# A nanobody interface on N-(5'-phosphoribosyl)anthranilate isomerase

A tyrosine on one helix of bacterial N-(5'-phosphoribosyl)anthranilate isomerase, an enzyme of tryptophan biosynthesis, meets all three complementarity-determining regions (CDRs) of the nanobody examined here. Around it, the target mixes aliphatic side chains with glutamates and lysines. Every structure and effect described below is a prediction, and none rests on measurement.

Target sequence: MAKVKICGITNLEDALLSQELGADFLGFILYPKSQRYINLEEAIKIKKHLKIPTVGVIVNEPLNTVKELLNYFDFIQLHGDEDCTYSISNRIIKVFRVKDKLPDIEKCWDENLILFDTLSDKYGGTGKSFNWNILKTLKRNFFVSGGLNEENVQHLKDIKPYAVDVASGVEEKPGKKNPDKLEKFIKRAKAL

Starting nanobody: QVQLAESGGGLVQPGGSLRLSCSASGGTSGIAVMGWYRQAPGKQRELVASISMILTLGTNYADSVKGRFTISRDNVEKRVYLEMNNLKPEDTAVYYCNALTLDTEYWGQGTQVTVSS

Co-folded model of the target and the binder:
Amino acid sequence: MAKVKICGITNLEDALLSQELGADFLGFILYPKSQRYINLEEAIKIKKHLKIPTVGVIVNEPLNTVKELLNYFDFIQLHGDEDCTYSISNRIIKVFRVKDKLPDIEKCWDENLILFDTLSDKYGGTGKSFNWNILKTLKRNFFVSGGLNEENVQHLKDIKPYAVDVASGVEEKPGKKNPDKLEKFIKRAKAL
Amino acid sequence: QVQLAESGGGLVQPGGSLRLSCSASGGTSGIAVMGWYRQAPGKQRELVASISMILTLGTNYADSVKGRFTISRDNVEKRVYLEMNNLKPEDTAVYYCNALTLDTEYWGQGTQVTVSS
């Protein structure tokens, strides 16, 4: 049974619905260039209504900023090019972008949750899907992210991830979740 | 306990400019966001602009003020500024400085901005 992270929360309604449907983590993207960006003020206000862990998602913020953000979120997800100097707390989630082979995972992350982002951040047009089977034998807890939706999450059954992470795959438009897709995704992910 | 002091309000003609300033004092560690709200008579208080005191990037503007207003900060002095250009009669309101921590919000006393021909 996999845990579920719903990322790209931009409003209270979607946060409360995701929590009610059984999400285990809610992600707030604090990077202004994202179509799912939420400013820090609104994220803090939404967090006050939540009972499940919150994840602040950042890209290449200074180390001192990460230290400060740990006072506001249960986890901080490093979605940029952050190195081992950022291994300052076990509440850090380190992201690895994955294309065709497992990355080297530095020992500094041994005490941290890690997340594999399997969707290329280069623009698409190739139609290629990620081969999740390269993750199958990895003997540690990890999140699988990138291109997931209610129709393909079941393909992770034999991968046995600690958690699955979704943003756009459960949306009706960027920054707005679709209630039906949310419910189906969470239910199917929990059945893994 | 955070205390907020605003300055810079006043009377201005349409098309004019004003600069608001707010300083935070007292227990200012833990302030995540500072900003400006406004309240016109008979209306609810609404966000004008906010700026993260933590993140490298993180400004937010009401649609009605985008391109005309600019928020900026001095993180060392825990001050924020609102440069208001091309002011319109509908910008007339009491402007309140706001500071947000994890647990609560703090508000200034407000400064009147009046845009009148």

Numbering is sequential along each chain, with no antibody scheme applied. Initially, the binder's CDR1 touches target Leu40, Glu41 and that tyrosine, Tyr72. CDR2 lies across target Pro32, Leu40, Glu61 and the helix face from Thr65 to Tyr72, while CDR3 reaches Glu41, Ile44, Lys45, Lys47 and Tyr72. Each candidate carries script-chosen substitutions in the binder and is compared with the incumbent, the best design so far, from which it is made.

## CDR2 and the surrounding contacts

The first candidate, L55I/E105Y, alters binder Leu55, which rests against target Leu40, Glu61 and Leu69, and binder Glu105, which forms a salt bridge with target Lys45 near the like-charged Glu41. Computed binding goes down sharply, and no reliable pose emerges. Branching closer to the backbone at position 55 or loss of the salt bridge could be responsible.

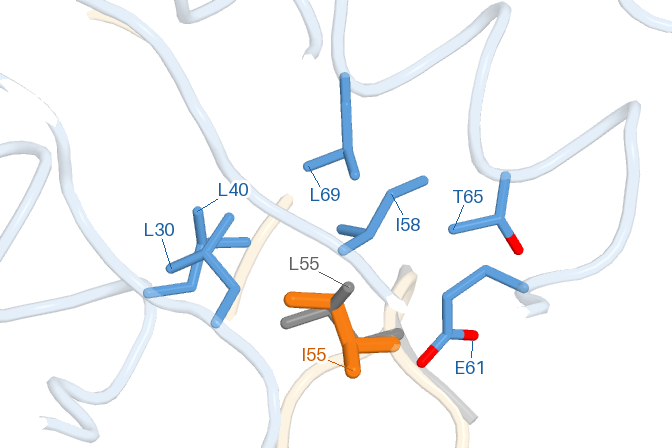
L55I, with the old side chain in gray, the new one in orange and target residues including Leu40, Glu61 and Leu69 in blue. Throughout, dashed lines are the polar contacts of just the one model drawn; the text goes by what most predictions agree on, which may be fewer bonds.

In S52N/I54W/G58L, binder Ser52 and Gly58 only graze target Leu40 and Tyr37, respectively. Binder Ile54 contacts target Leu40, Thr65, Glu68, Leu69 and Tyr72, with a backbone hydrogen bond to Thr65. The result is a large fall in computed binding. The complex cannot be placed with confidence, perhaps because three larger side chains overfill the space beneath CDR2.

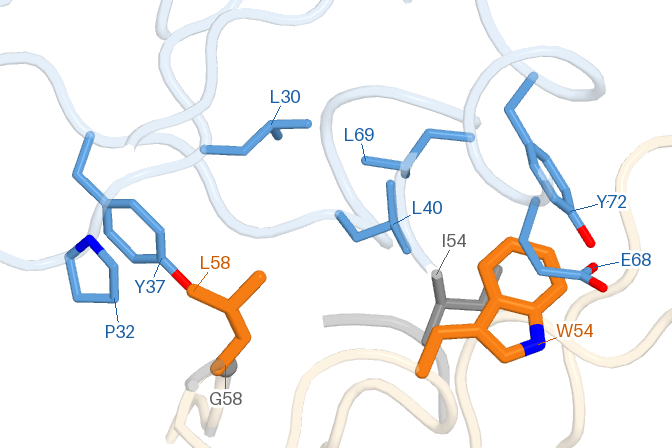
I54W and G58L laid onto the incumbent's pose, near target Tyr37, Leu40, Leu69 and Tyr72.

I54L/L57D exchanges the same isoleucine for its isomer and replaces binder Leu57, which lies against target Pro32. Computed binding goes up, and this candidate becomes the incumbent. Leu54 keeps target Leu40, Glu68, Tyr72 and the bond to Thr65, Asp57 only brushes Pro32, and binder Leu55 loses target Leu69. Reduced packing does not explain the gain. Leucine may fit with less strain, or aspartate may suit a partly exposed position.

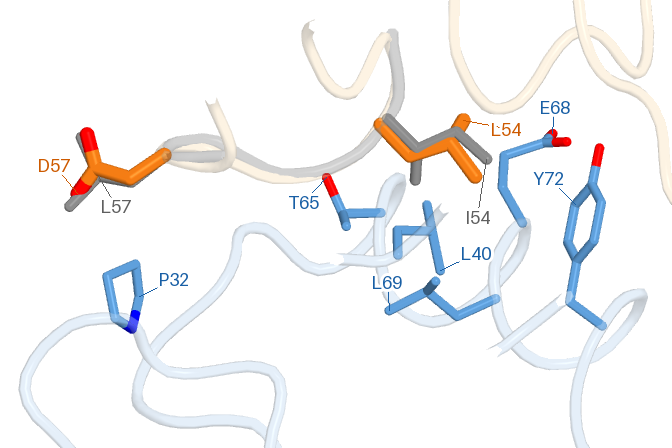
I54L and L57D beside target Pro32, Leu40, Glu68 and Tyr72.

S50F/L54V/L102I shortens the new Leu54 and also changes binder Ser50, hydrogen-bonded to target Glu41, and binder Leu102, which touches target Lys47 and Tyr72. Computed binding drops steeply, leaving no dependable pose. Phenylalanine cannot supply serine's hydrogen bond, and valine may not reach as far as leucine, but their effects cannot be separated.

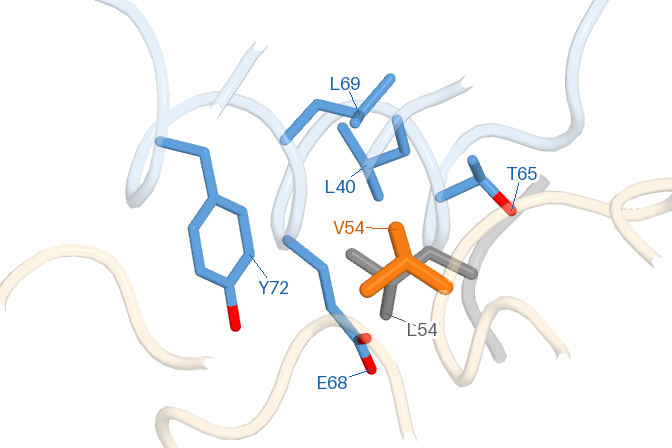
L54V among target Leu40, Thr65, Glu68, Leu69 and Tyr72.

V33T/L100P concerns two binder residues that lean on target Glu41, with Val33 also touching target Leu40 and Leu100 touching Ile44. Computed binding goes far down, and the pose is uncertain. Plausibly, threonine brings a hydroxyl into a packed spot, or proline distorts CDR3.

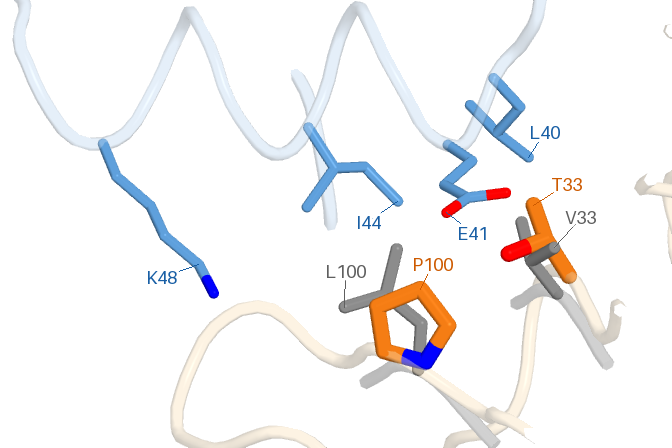
V33T and L100P near target Leu40, Glu41, Ile44 and Lys48.

L54S/L55M/G58V replaces binder Leu54 at the helix face, Leu55, now against target Leu30, Leu40 and Glu61, and Gly58, which skims target Tyr37. A large loss of computed binding follows, without a trustworthy pose. Removing the nonpolar bulk of Leu54 is one likely contributor.

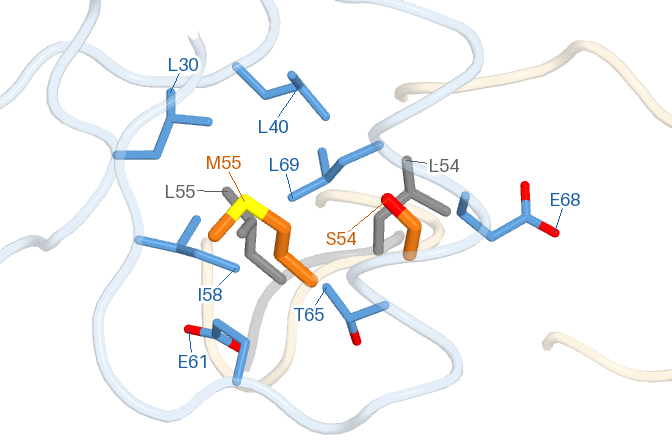
L55M and L54S with target Leu30, Leu40, Glu61, Glu68 and Leu69.

## The loops around Tyr72 and Glu41

T56H/L102P changes binder Thr56, whose backbone and side chain both hydrogen-bond to target Glu61, and binder Leu102, on target Lys47 and Tyr72. Computed binding rises, and both substitutions are carried forward. Pro102 sits against target Asn71 and Tyr72, while His56 scarcely reaches Glu61. Binder Ala32 gains a backbone hydrogen bond to target Tyr72, and binder Asn60 a hydrogen bond to target Asn39.

In exchange, binder Val33 leaves target Leu40, and the bonds from binder Tyr37 to target Glu41 and from binder Leu54 to target Thr65 disappear. Proline may stiffen CDR3 in a shape that suits Tyr72, although histidine could share the credit.

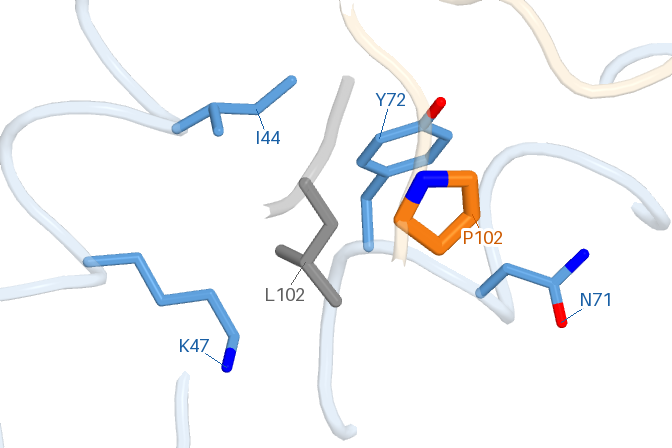
L102P beside target Ile44, Lys47, Asn71 and Tyr72.

I31F/P102I replaces that proline together with binder Ile31, which makes only glancing contact with target Tyr72. Computed binding goes down by a wide margin. Phe31 remains peripheral, Ile102 keeps Tyr72 but loses Asn71, and binder Asn60 loses its hydrogen bond. The return of the bonds to target Glu41 and Thr65 does not compensate, which is consistent with a useful role for proline.

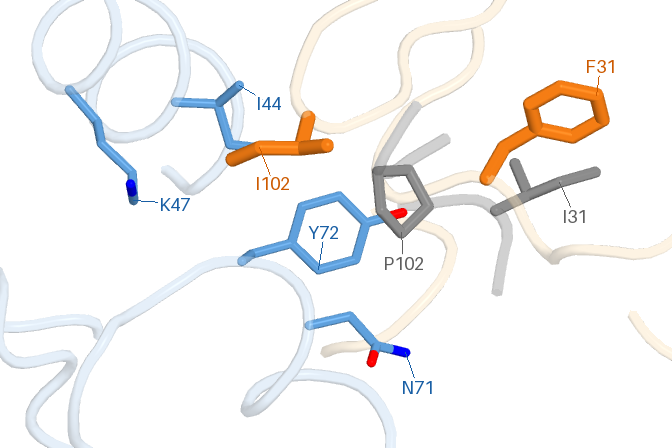
P102I and I31F near target Ile44, Lys47, Asn71 and Tyr72.

In G30S/L54V, binder Gly30 hydrogen-bonds through its backbone to target Tyr72, and binder Leu54 covers target Leu40, Glu68 and Tyr72. Computed binding falls heavily, and no pose is well defined. Valine again may be too short, or CDR1 may need a backbone conformation that glycine adopts most easily.

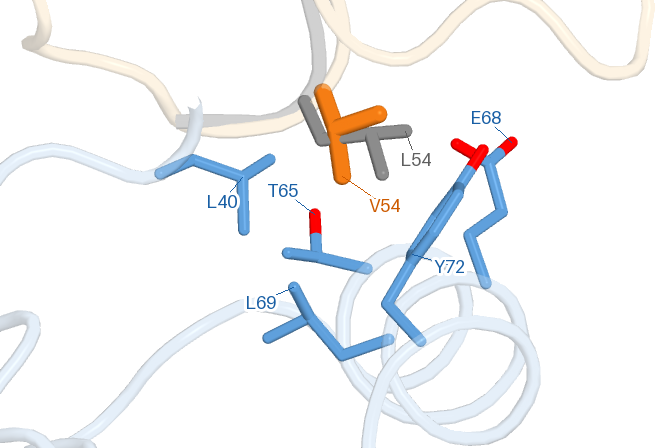
L54V facing target Leu40, Glu68, Leu69 and Tyr72.

V33N/L55N puts amides in place of binder Val33, on target Glu41, and binder Leu55, on target Leu30, Leu40 and Glu61. This sends computed binding far down. With no credible pose to inspect, one can only infer that asparagine substitutes poorly for nonpolar packing.

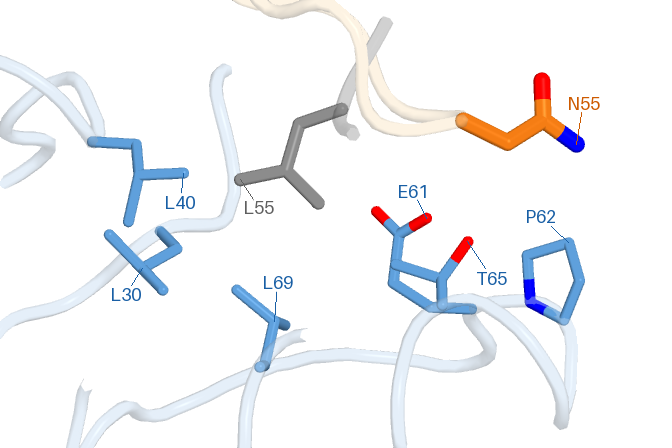
L55N among target Leu30, Leu40, Glu61, Thr65 and Leu69.

V33N/T101Y pairs the same change at Val33 with one at binder Thr101, on the fringe of target Tyr72. Computed binding is again much lower. Asn33 still meets target Glu41, and Tyr101 stays marginal. Binder Tyr37 and Leu100 regain Glu41, while binder Asn60 loses its bond to target Asn39. These contacts hardly explain so large a drop, though partly burying an amide may be costly.

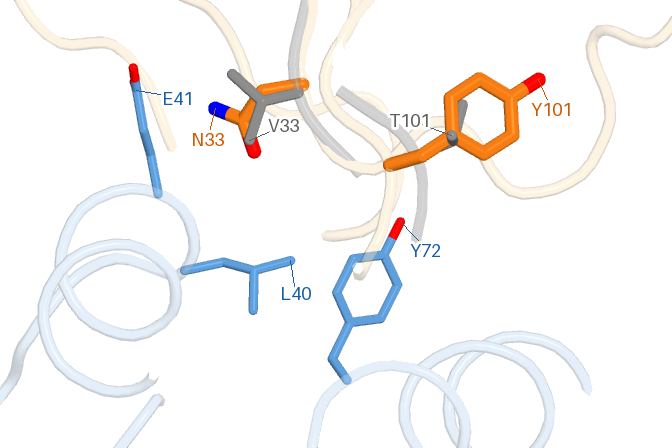
V33N and T101Y beside target Leu40, Glu41 and Tyr72.

G30N/V33P/L100Q revisits binder Gly30 and Val33, on target Tyr72 and Glu41, and binder Leu100, which contacts target Ile44 and hydrogen-bonds through its backbone to Tyr72. Computed binding goes down greatly. Asn30 preserves its backbone bond and Pro33 touches target Leu40, Glu41 and Ile44, but Gln100 makes only faint contacts, and binder Leu54 and Leu55 both leave Leu40. The lost leucine packing may outweigh what proline adds.

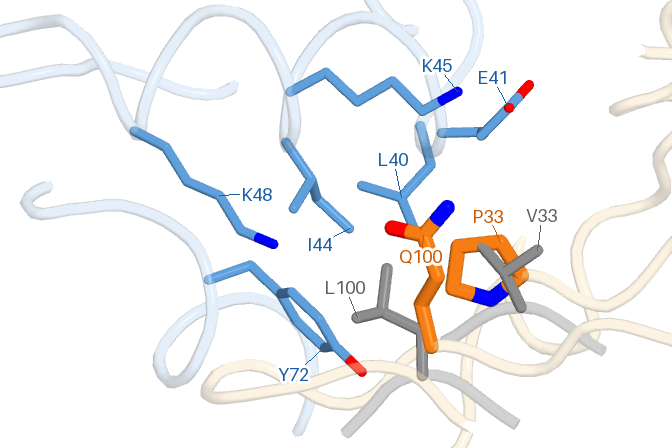
L100Q and V33P with target Leu40, Glu41, Ile44, Lys45 and Tyr72.

## CDR2 at Asn39, Leu40 and the helix face

S52D/G58A/E105D involves three lightly engaged binder residues: Ser52 grazes target Leu40, Gly58 grazes target Tyr37 and Asn39, and Glu105 now has no stable partner. Computed binding goes up, making this the incumbent. Asp52 rests on target Leu40 and hydrogen-bonds to its backbone, Ala58 meets Asn39, and Asp105 remains unengaged.

Binder Leu55 shifts from target Leu40 to Thr65 and Leu69, binder His56 takes over target Pro32 from Asp57, and the bond from binder Asn60 is lost. A carboxylate is a good acceptor for a backbone amide, so Asp52 may anchor CDR2 despite the nearby negative charge of target Glu41, perhaps helped by the alanine methyl group.

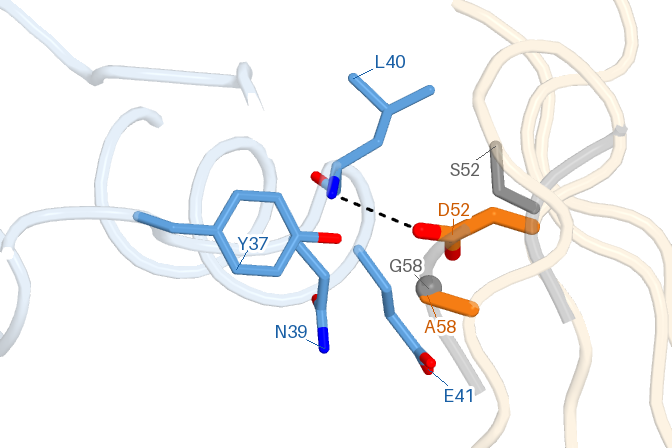
S52D and G58A beside target Tyr37, Asn39, Leu40 and Glu41.

S29N/L54F changes binder Ser29, in faint contact with target Glu68, and binder Leu54, still on target Leu40, Glu68 and Tyr72. Computed binding declines sharply. Asn29 has no lasting contact, while Phe54 adds target Leu69. Binder Leu55 trades target Thr65 for Leu40, and Asp52 loses its hydrogen bond, suggesting that the ring displaces the loop.

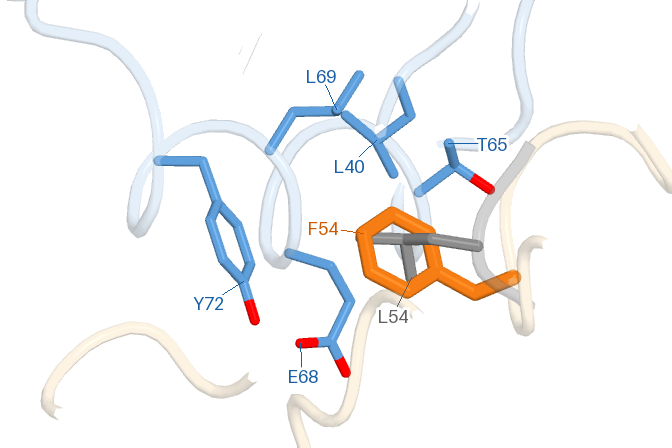
L54F against target Leu40, Thr65, Glu68, Leu69 and Tyr72.

L54I/A58G restores the starting residues in place of that same leucine and of binder Ala58, which touches target Asn39. Computed binding goes far down. Ile54 adds target Leu69, but Gly58 makes no steady contact, and Asp52 loses both its bond to target Leu40 and its proximity to Glu41. Leucine, alanine or both may therefore help position the aspartate.

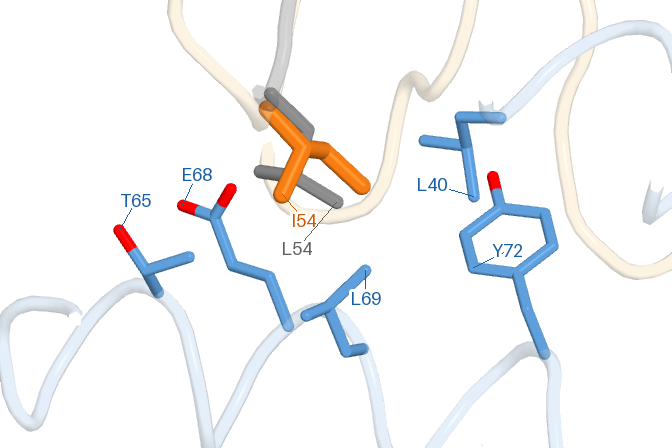
L54I with target Leu40, Thr65, Glu68, Leu69 and Tyr72.

## The interface as a whole

The best design combines I54L/L57D, T56H/L102P and S52D/G58A/E105D. Its computed binding is far above that of the starting nanobody, and its interface is predicted with confidence.

Final nanobody: QVQLAESGGGLVQPGGSLRLSCSASGGTSGIAVMGWYRQAPGKQRELVASIDMLLHDATNYADSVKGRFTISRDNVEKRVYLEMNNLKPEDTAVYYCNALTPDTDYWGQGTQVTVSS

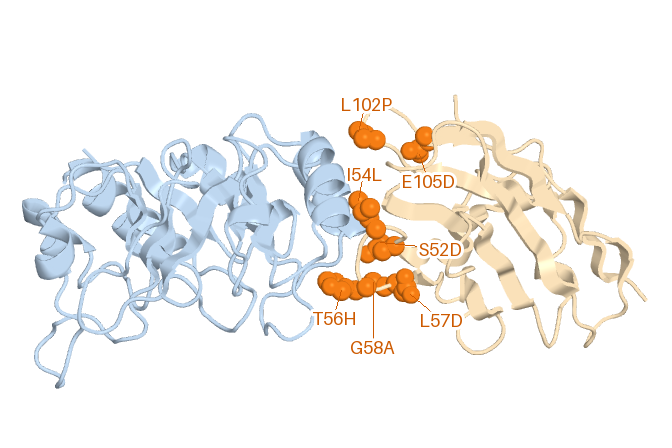
The final complex, with the target in pale blue, the binder in pale orange and side chains that differ from the start as orange spheres.

No substitution is tested alone, so individual preferences remain inferences. In the binder's CDR2, the predictions favor leucine at 54 against target Leu40, Glu68 and Tyr72, and leucine at 55 against Leu30, Glu61, Thr65 and Leu69. Hydrogen bonds surround this pair: binder Ser50 to target Glu41, Asp52 to the Leu40 backbone, and His56 to Glu61 and the Leu30 backbone. A small alanine at binder position 58 covers target Asn39.

In the other loops, the predictions favor enclosing target Tyr72 with the compact binder residues Gly30, Ala32 and Pro102, and keeping nonpolar Val33 and Leu100 on target Glu41 and Ile44. They disfavor designs with polar replacements at binder positions 33, 55 or 100, or with aromatic, small or beta-branched residues at 54. Added contact is a poor guide by itself, since both candidates that reach further onto target Leu69 while losing the bond from Asp52 to the Leu40 backbone have much lower computed binding.